Scientist: The target is an orphan protein from Pseudoalteromonas, and the binder is a 66-residue minibinder that lays two helices on it. The site is awkward. The target's L37 and L38 offer grease, but R27, R31 and K10 put positive charge around them, and E41 and E44 add negative charge. How does one surface satisfy all of that?
Target sequence: MSNQDITALKHAFTSDKLFYDDANFPRGFSRSGNFTLLEAEILENYGAILQALHKKTVQPSNDLQTQFVKTLQGEQEPSNAFEKAWLKYLKLTTNAARFHTVFGKSKSTGSEISYGRQIEEF

Colleague: By matching each patch separately. In the starting design, helix 1 sets E12 and E15 against the target's R31, and L16 and E23 against its L37. Helix 2 lays V44 and F48 over the leucines and points R47 and R51 at E41 and E44. Keep in mind that a model computes both the structures and the verdicts here; no binding has been measured.
Starting binder: SSDEIMRELMEEIRELYEQYMKEYREMRESGGGDEEELRELFRVFLRFLMRILMRYIRRLAEAQQQ

Backbone model:
Amino acid sequence: MSNQDITALKHAFTSDKLFYDDANFPRGFSRSGNFTLLEAEILENYGAILQALHKKTVQPSNDLQTQFVKTLQGEQEPSNAFEKAWLKYLKLTTNAARFHTVFGKSKSTGSEISYGRQIEEF
Amino acid sequence: SSDEIMRELMEEIRELYEQYMKEYREMRESGGGDEEELRELFRVFLRFLMRILMRYIRRLAEAQQQ
Repeated sequence: MSNQDITALKHAFTSDKLFYDDANFPRGFSRSGNFTLLEAEILENYGAILQALHKKTVQPSNDLQTQFVKTLQGEQEPSNAFEKAWLKYLKLTTNAARFHTVFGKSKSTGSEISYGRQIEEF
Repeated sequence: SSDEIMRELMEEIRELYEQYMKEYREMRESGGGDEEELRELFRVFLRFLMRILMRYIRRLAEAQQQ
């Protein structure tokens, strides 16, 4: 099994959208009691592209994305932090009702920023 | 009030620090936490800490507009 370091994963799943699920996790992922800090970071910064790949609204554009899709289809066991975080998210939200709304933010013009939930400047 | 804002800040920082320390210890004890994983955990902790601080700085500035 090849080692898939966090830097390579962040590059492979680069996304311009943030990911939240206020219906299931009203205080955010990190404060829910369900996720480690690392899992919460992955979900917030990459959950939108992970969801798009899962729902097949985008096609995989690299080998790590292709691997991610194969893992979601059950063709292989999860082998990296992104796959594990997303599968954990699905397990927790699949046991809840399936009609939850997913909220995403992007850097597009006129975006509303919730200062109570996130600070975008670094 | 500023006293309430400060109390909420300190409690949120305490929660974050306790979560970070729990995860740090678990990573060390599982025998799998190499130096790079531990550094990444610390970077993520700092990112969450900065988000908390920036939010409360804004709240304190808004409270002084009163």

Scientist: The first step pairs E12D with F45H. E12, on helix 1, packs against the target's R31 and forms a salt bridge with it. F45, on helix 2, only grazes L37. What happens?

Colleague: The pair scores far below the baseline, so the starting design stays. Yet D12 still pairs with R31 and also reaches R27, while H45 grazes L37 as before. The contacts don't explain the drop.

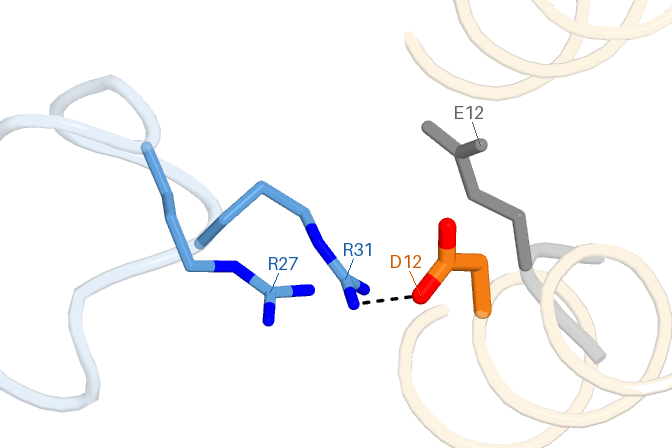
Close-up of E12D, with the old side chain in gray, the new one in orange and the target's R27 and R31 in blue. These views use one predicted model apiece and draw its polar contacts as dashes; a bond that most other predictions lack is treated as absent in the text.

Scientist: Next come V44T and R51K, both on helix 2. V44 packs on the target's L37, L38 and E41, and R51 forms a salt bridge with E44.

Colleague: This is a better predicted binder and becomes the baseline. T44 keeps L37 and E41 but gives up L38, and K51 keeps the salt bridge. Threonine's polarity may suit a spot beside a charged glutamate, though the step can't say which substitution helps.

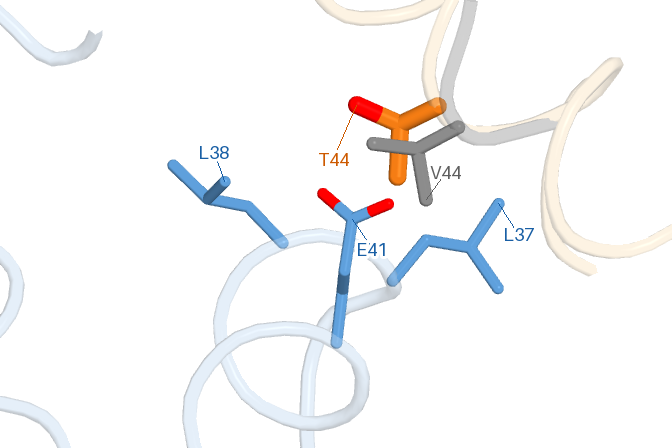
Close-up of V44T beside the target's L37, L38 and E41.

Scientist: From that baseline, E23N and L41D. E23 sits late in helix 1, packing on T36 and L37 while its side chain hydrogen-bonds to the backbone of L37. The binder's L41, on helix 2, just brushes L37.

Colleague: It falls far below the baseline, which stands. The model no longer settles on a confident pose, so there are no new contacts to read. A charge at 41, next to a target leucine, is a plausible culprit, but N23 could equally be to blame.

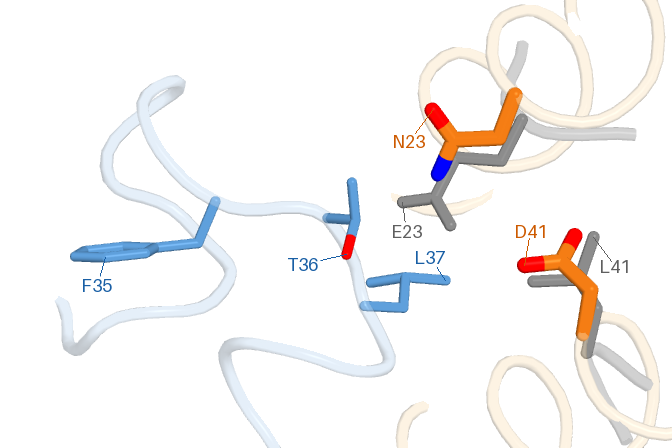
Close-up of E23N and L41D near the target's F35, T36 and L37.

Scientist: Then E23 becomes glutamine instead: E23Q with R47M. R47, on helix 2, packs on the target's E41 and forms a salt bridge with it, though it also sits near the like-charged K10.

Colleague: A poorer predicted binder, so the baseline holds. Q23 reproduces every contact of E23. M47 still packs on E41 but has no charge to pair with it, and that lost salt bridge is the likelier cost.

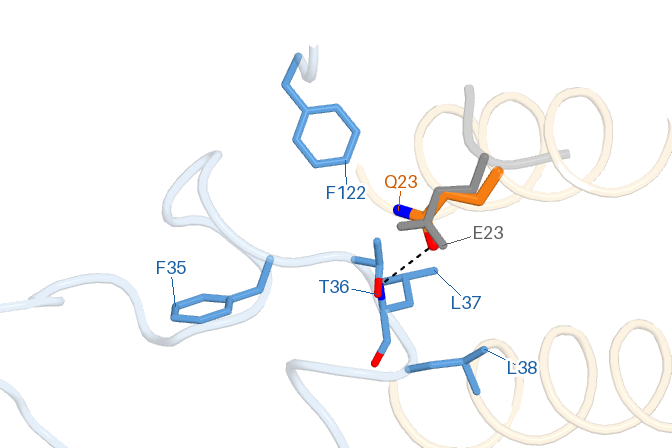
Close-up of E23Q near the target's F35, T36, L37, L38 and F122.

Scientist: Now two aromatics, E15Y and T44F. E15 forms salt bridges with the target's R27 and R31, and T44 packs on L37 and E41.

Colleague: The design drops far below the baseline and is not carried forward. Again the predicted pose is lost. Y15 has no negative charge for the two arginines, and F44 is much bulkier than threonine; either could be responsible.

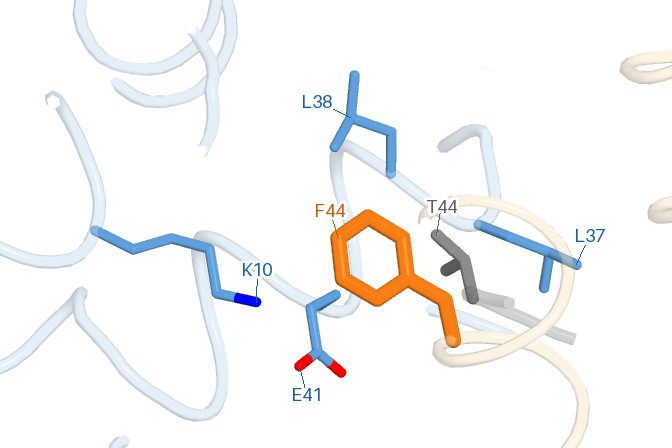
Close-up of T44F near the target's K10, L37, L38 and E41.

Scientist: E12S and T44V together? That removes the acid facing R31 and returns position 44 to the starting valine.

Colleague: It scores below the baseline, which remains. V44 regains L38, and the binder's L41 packs on L37 again, but S12 hardly meets R31. The extra greasy contact evidently doesn't make up the difference, and the missing charge pair at 12 is a reasonable suspect.

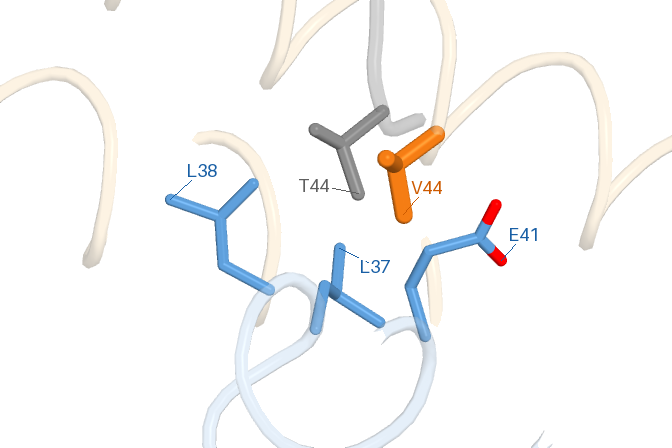
Close-up of T44V beside the target's L37, L38 and E41.

Scientist: E12D returns, this time with F45L. E12 still has its salt bridge to R31, and F45 still only skims L37.

Colleague: Far below the baseline, so no change is kept. D12 holds on to R31, packing and salt bridge included. L45 has no steady contact with the target, perhaps because leucine is smaller than phenylalanine. Since E12D is present in both poor results with F45, neither step isolates position 45.

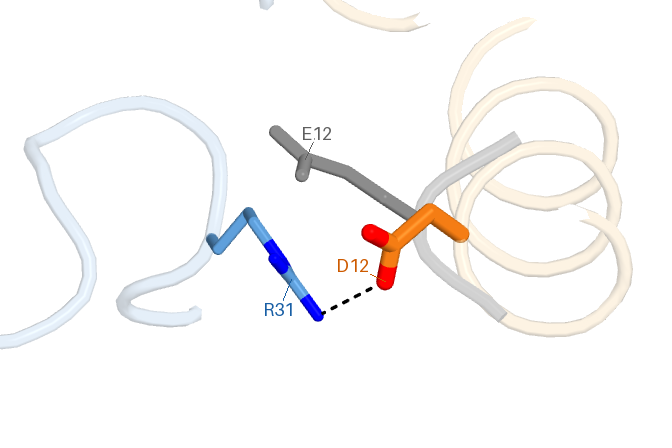
Close-up of E12D at the target's R31.

Scientist: What about E40I with T44Y? E40, on helix 2, packs on the target's I6 and forms a salt bridge with K10, but lies close to the like-charged E41. T44 touches L37 and E41.

Colleague: The result is a far poorer predicted binder, and the baseline stays. I40 finds no steady partner. Y44 hydrogen-bonds to K10 and packs on L38 and E41, but lets go of L37. Losing the acid that faces K10 may hurt, as may the large ring at 44.

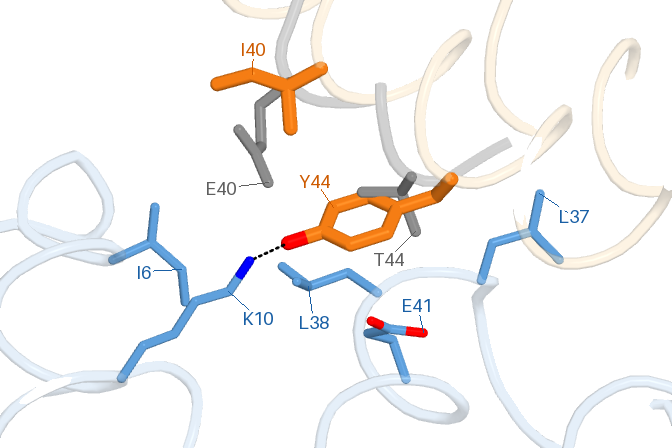
Close-up of T44Y and E40I near the target's I6, K10, L37, L38 and E41.

Scientist: E40 is tried as a shorter acid, E40D, alongside F48R. F48 lies in the middle of the helix 2 contact, packing on the target's S30, L37, A40 and E41.

Colleague: It lands far below the baseline, which is retained. D40 merely brushes I6 and loses K10. R48 gains salt bridges with E41 and E44 and a hydrogen bond to S30, and still packs on L37 and A40. On paper that looks rich, so the count of contacts misleads here. Putting a charge where a greasy ring sat may be the price.

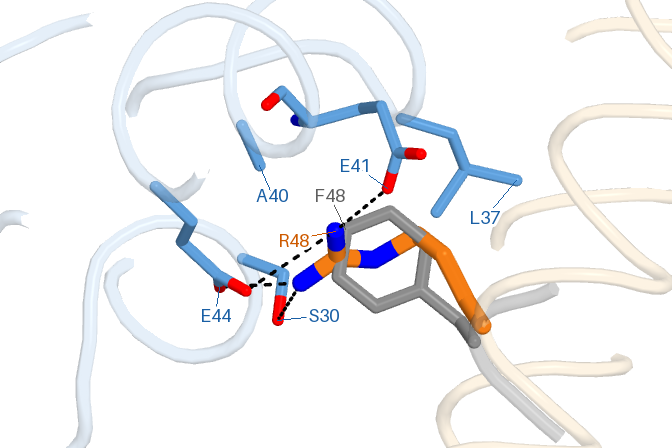
Close-up of F48R among the target's S30, L37, A40, E41 and E44.

Scientist: Back to helix 1, with L16Y and E23Y. L16 packs on L37, and E23 has its packing and backbone hydrogen bond there.

Colleague: The pair scores far below the baseline, so nothing changes. No confident pose survives. Two large rings crowding the same target leucine could be too much bulk, but the step doesn't separate them.

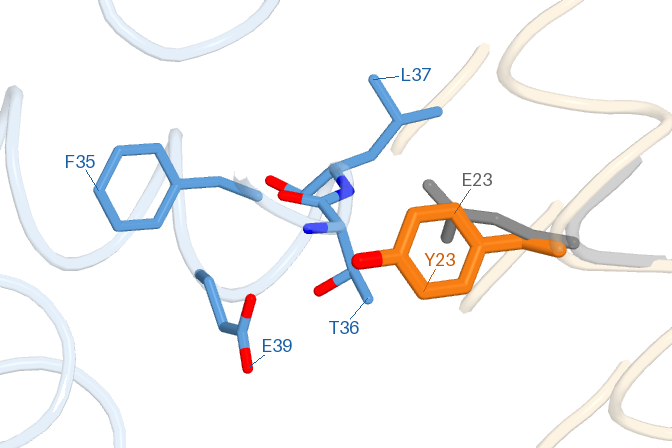
Close-up of E23Y, laid onto the earlier design's pose, near the target's F35, T36, L37 and E39.

Scientist: F45M and K51E: the first alters the residue skimming L37, the second reverses the charge that pairs with the target's E44.

Colleague: A poorer predicted binder; the baseline stands. M45 still skims L37. E51 now sits beside E44 with the same charge, which probably repels. The binder's L41 packs on L37 and T44 hydrogen-bonds to E41, but these gains don't rescue the score.

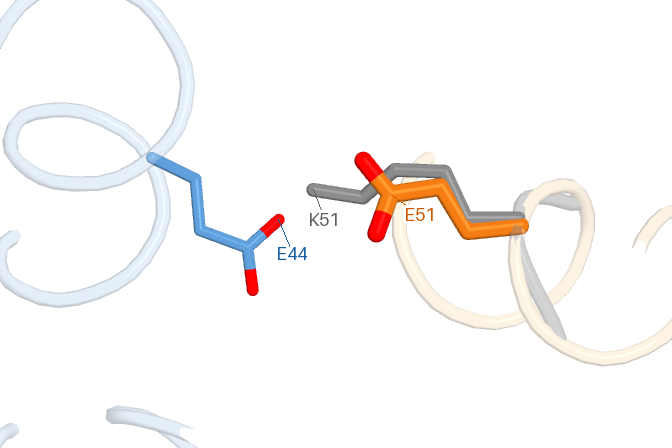
Close-up of K51E at the target's E44, with the old binder laid onto the new pose.

Scientist: Then both acids facing the arginines go at once, E12T and E15Q. E12 pairs with R31, and E15 with R27 and R31.

Colleague: This scores below the baseline and is set aside. T12 and Q15 each make only slight contact with R31, and no salt bridge remains at either position. Uncharged side chains seem a weak match for two arginines.

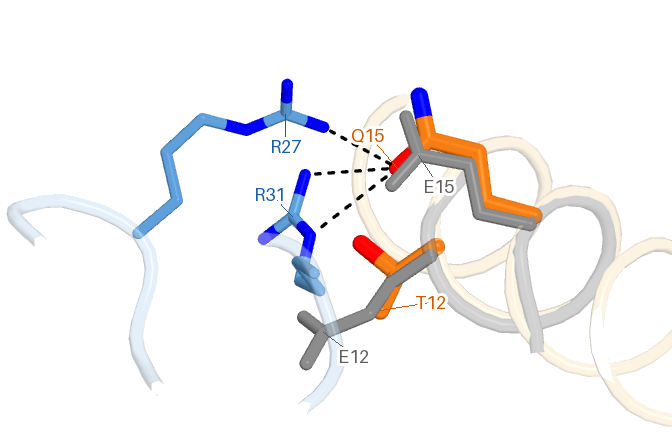
Close-up of E15Q and E12T facing the target's R27 and R31.

Scientist: E23R and R47N next. E23 holds T36 and L37, and R47 holds E41.

Colleague: Far below the baseline, which is kept. The pose is lost once more. N47 can't offer E41 a positive charge, and R23 reverses the charge at 23; the blame can't be divided.

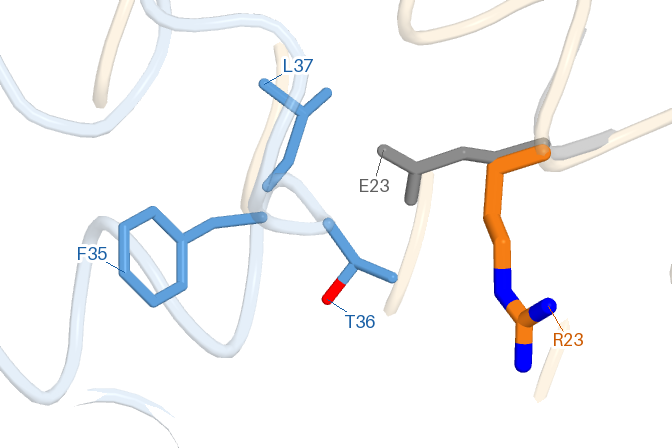
Close-up of E23R, laid onto the earlier design's pose, near the target's F35, T36 and L37.

Scientist: D3E with L16H? D3, near the start of helix 1, has no steady target contact. L16 packs on L37.

Colleague: It scores above the baseline and replaces it. H16 leaves L37, hydrogen-bonds to S30 and packs on S30 and R31, while F45 now packs on L37. E40 loses its salt bridge with K10. A polar ring plausibly suits the serine and arginine. E3 touches nothing, so L16H is the likelier source of the gain, though it isn't tested alone.

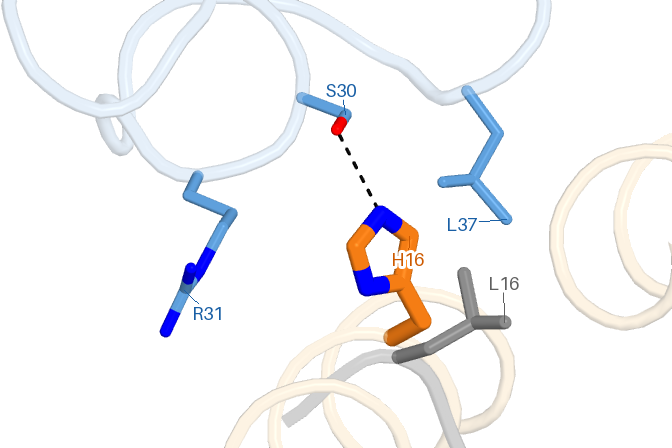
Close-up of L16H near the target's S30, R31 and L37.

Scientist: On this new baseline, Y24H and I57L. Y24 is on helix 1 and I57 on helix 2, and neither has a steady target contact.

Colleague: The score is level with the baseline, which stays. H24 and L57 don't reach the target either, which fits the flat result.

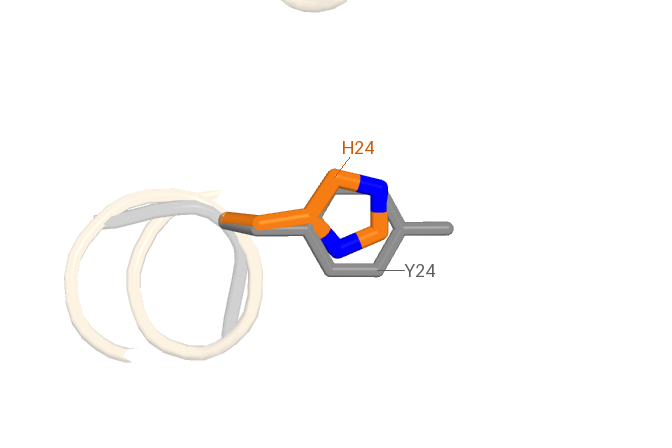
Close-up of Y24H, with no target residue close enough to be drawn.

Scientist: E23L and R47F make both positions greasy. E23 still engages T36 and L37, and R47 has its salt bridge with E41, with K10 nearby.

Colleague: That is a far poorer predicted binder, and it isn't adopted. There is no confident pose. F47 has no charge for E41, and L23 can't make the side-chain hydrogen bond to L37's backbone; either loss may matter.

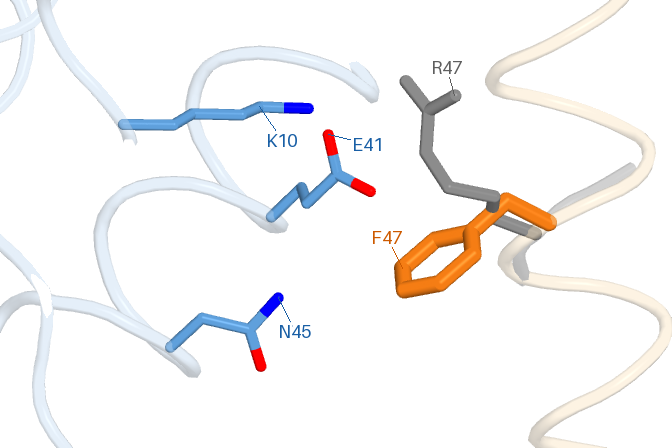
Close-up of R47F, laid onto the earlier design's pose, near the target's K10, E41 and N45.

Scientist: E37D with I57L? E37, at the start of helix 2, just touches the target's M1, and I57 touches nothing.

Colleague: No real difference from the baseline, so it remains. D37 loses that faint touch and L57 stays clear of the target. The touch at M1 seems to be worth little.

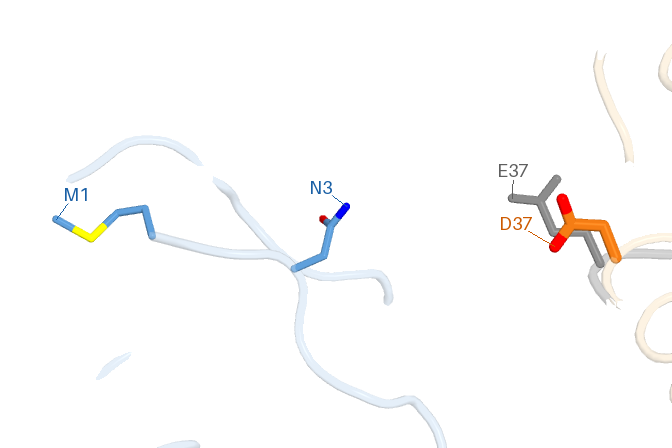
Close-up of E37D near the target's M1 and N3.

Scientist: Y24H again, now with L38I, a change to the binder's own L38 on helix 2. Neither residue has a steady target contact.

Colleague: It ranks alongside the baseline, which is unchanged. Neither new side chain meets the target, so the interface has little reason to respond.

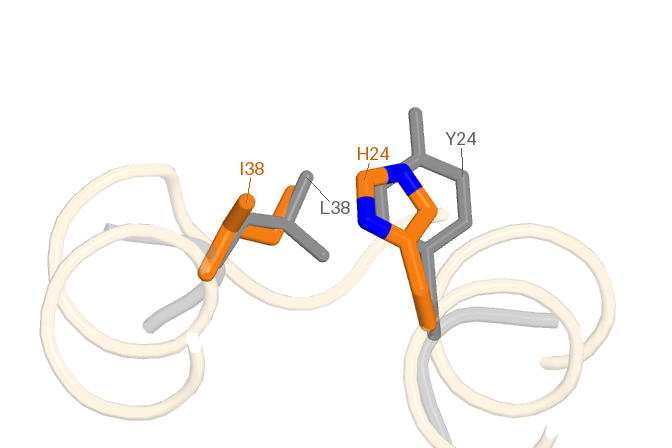
Close-up of Y24H and L38I, with no target residue close enough to be drawn.

Scientist: And E8D with Y24H, both on helix 1 and both away from the target?

Colleague: Equal to the baseline, more or less, so the baseline is kept. D8 and H24 make no steady contact, and E8D preserves the charge anyway.

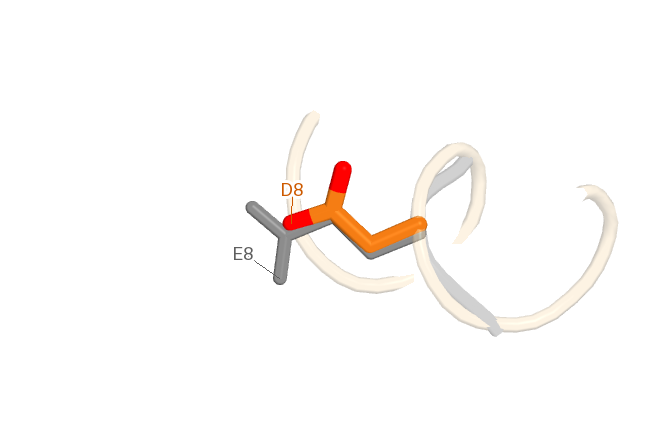
Close-up of E8D, with no target residue close enough to be drawn.

Scientist: So which design comes out on top?

Colleague: The one carrying V44T, R51K, D3E and L16H. It scores far above the starting design, with a confident predicted interface.
Final binder: SSEEIMRELMEEIREHYEQYMKEYREMRESGGGDEEELRELFRTFLRFLMKILMRYIRRLAEAQQQ

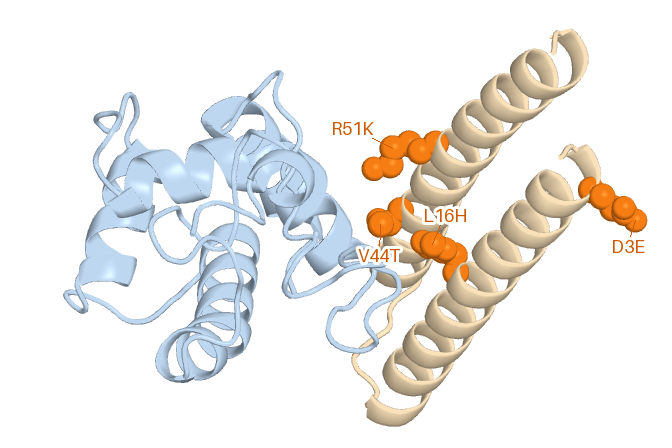
The whole final complex, with the target in pale blue, the binder in pale orange and the side chains that differ from the start as orange spheres.

Scientist: What does this target want from a binder, then?

Colleague: The predictions favor acids at 12 and 15, facing R31 and R27. Uncharged replacements there always come with poorer scores, and E12D appears only in poor pairs, so glutamate is the safer choice. At 16, histidine beside S30 and R31 looks better than leucine, while tyrosine fails in company.

Scientist: And the middle of the site?

Colleague: Keep E23. Q23 keeps its contacts in a poorer pair, and N, Y, R and L all appear in designs that lose their pose. Keep F45 and F48 as greasy rings over L37, and a modest threonine at 44, since phenylalanine and tyrosine there accompany large drops. At 47 and 51, use positive side chains for E41 and E44.

Scientist: What should be avoided?

Colleague: Acid beside E44, lost charge facing the arginines, and bulk forced in at 44. Most of these lessons come from paired substitutions, so they are leanings, not proofs. E40 is less clear: both changes there coincide with large drops, yet the best design does without its salt bridge to K10. And substitutions that never touch the target, such as those at 24 and 57, barely move the prediction.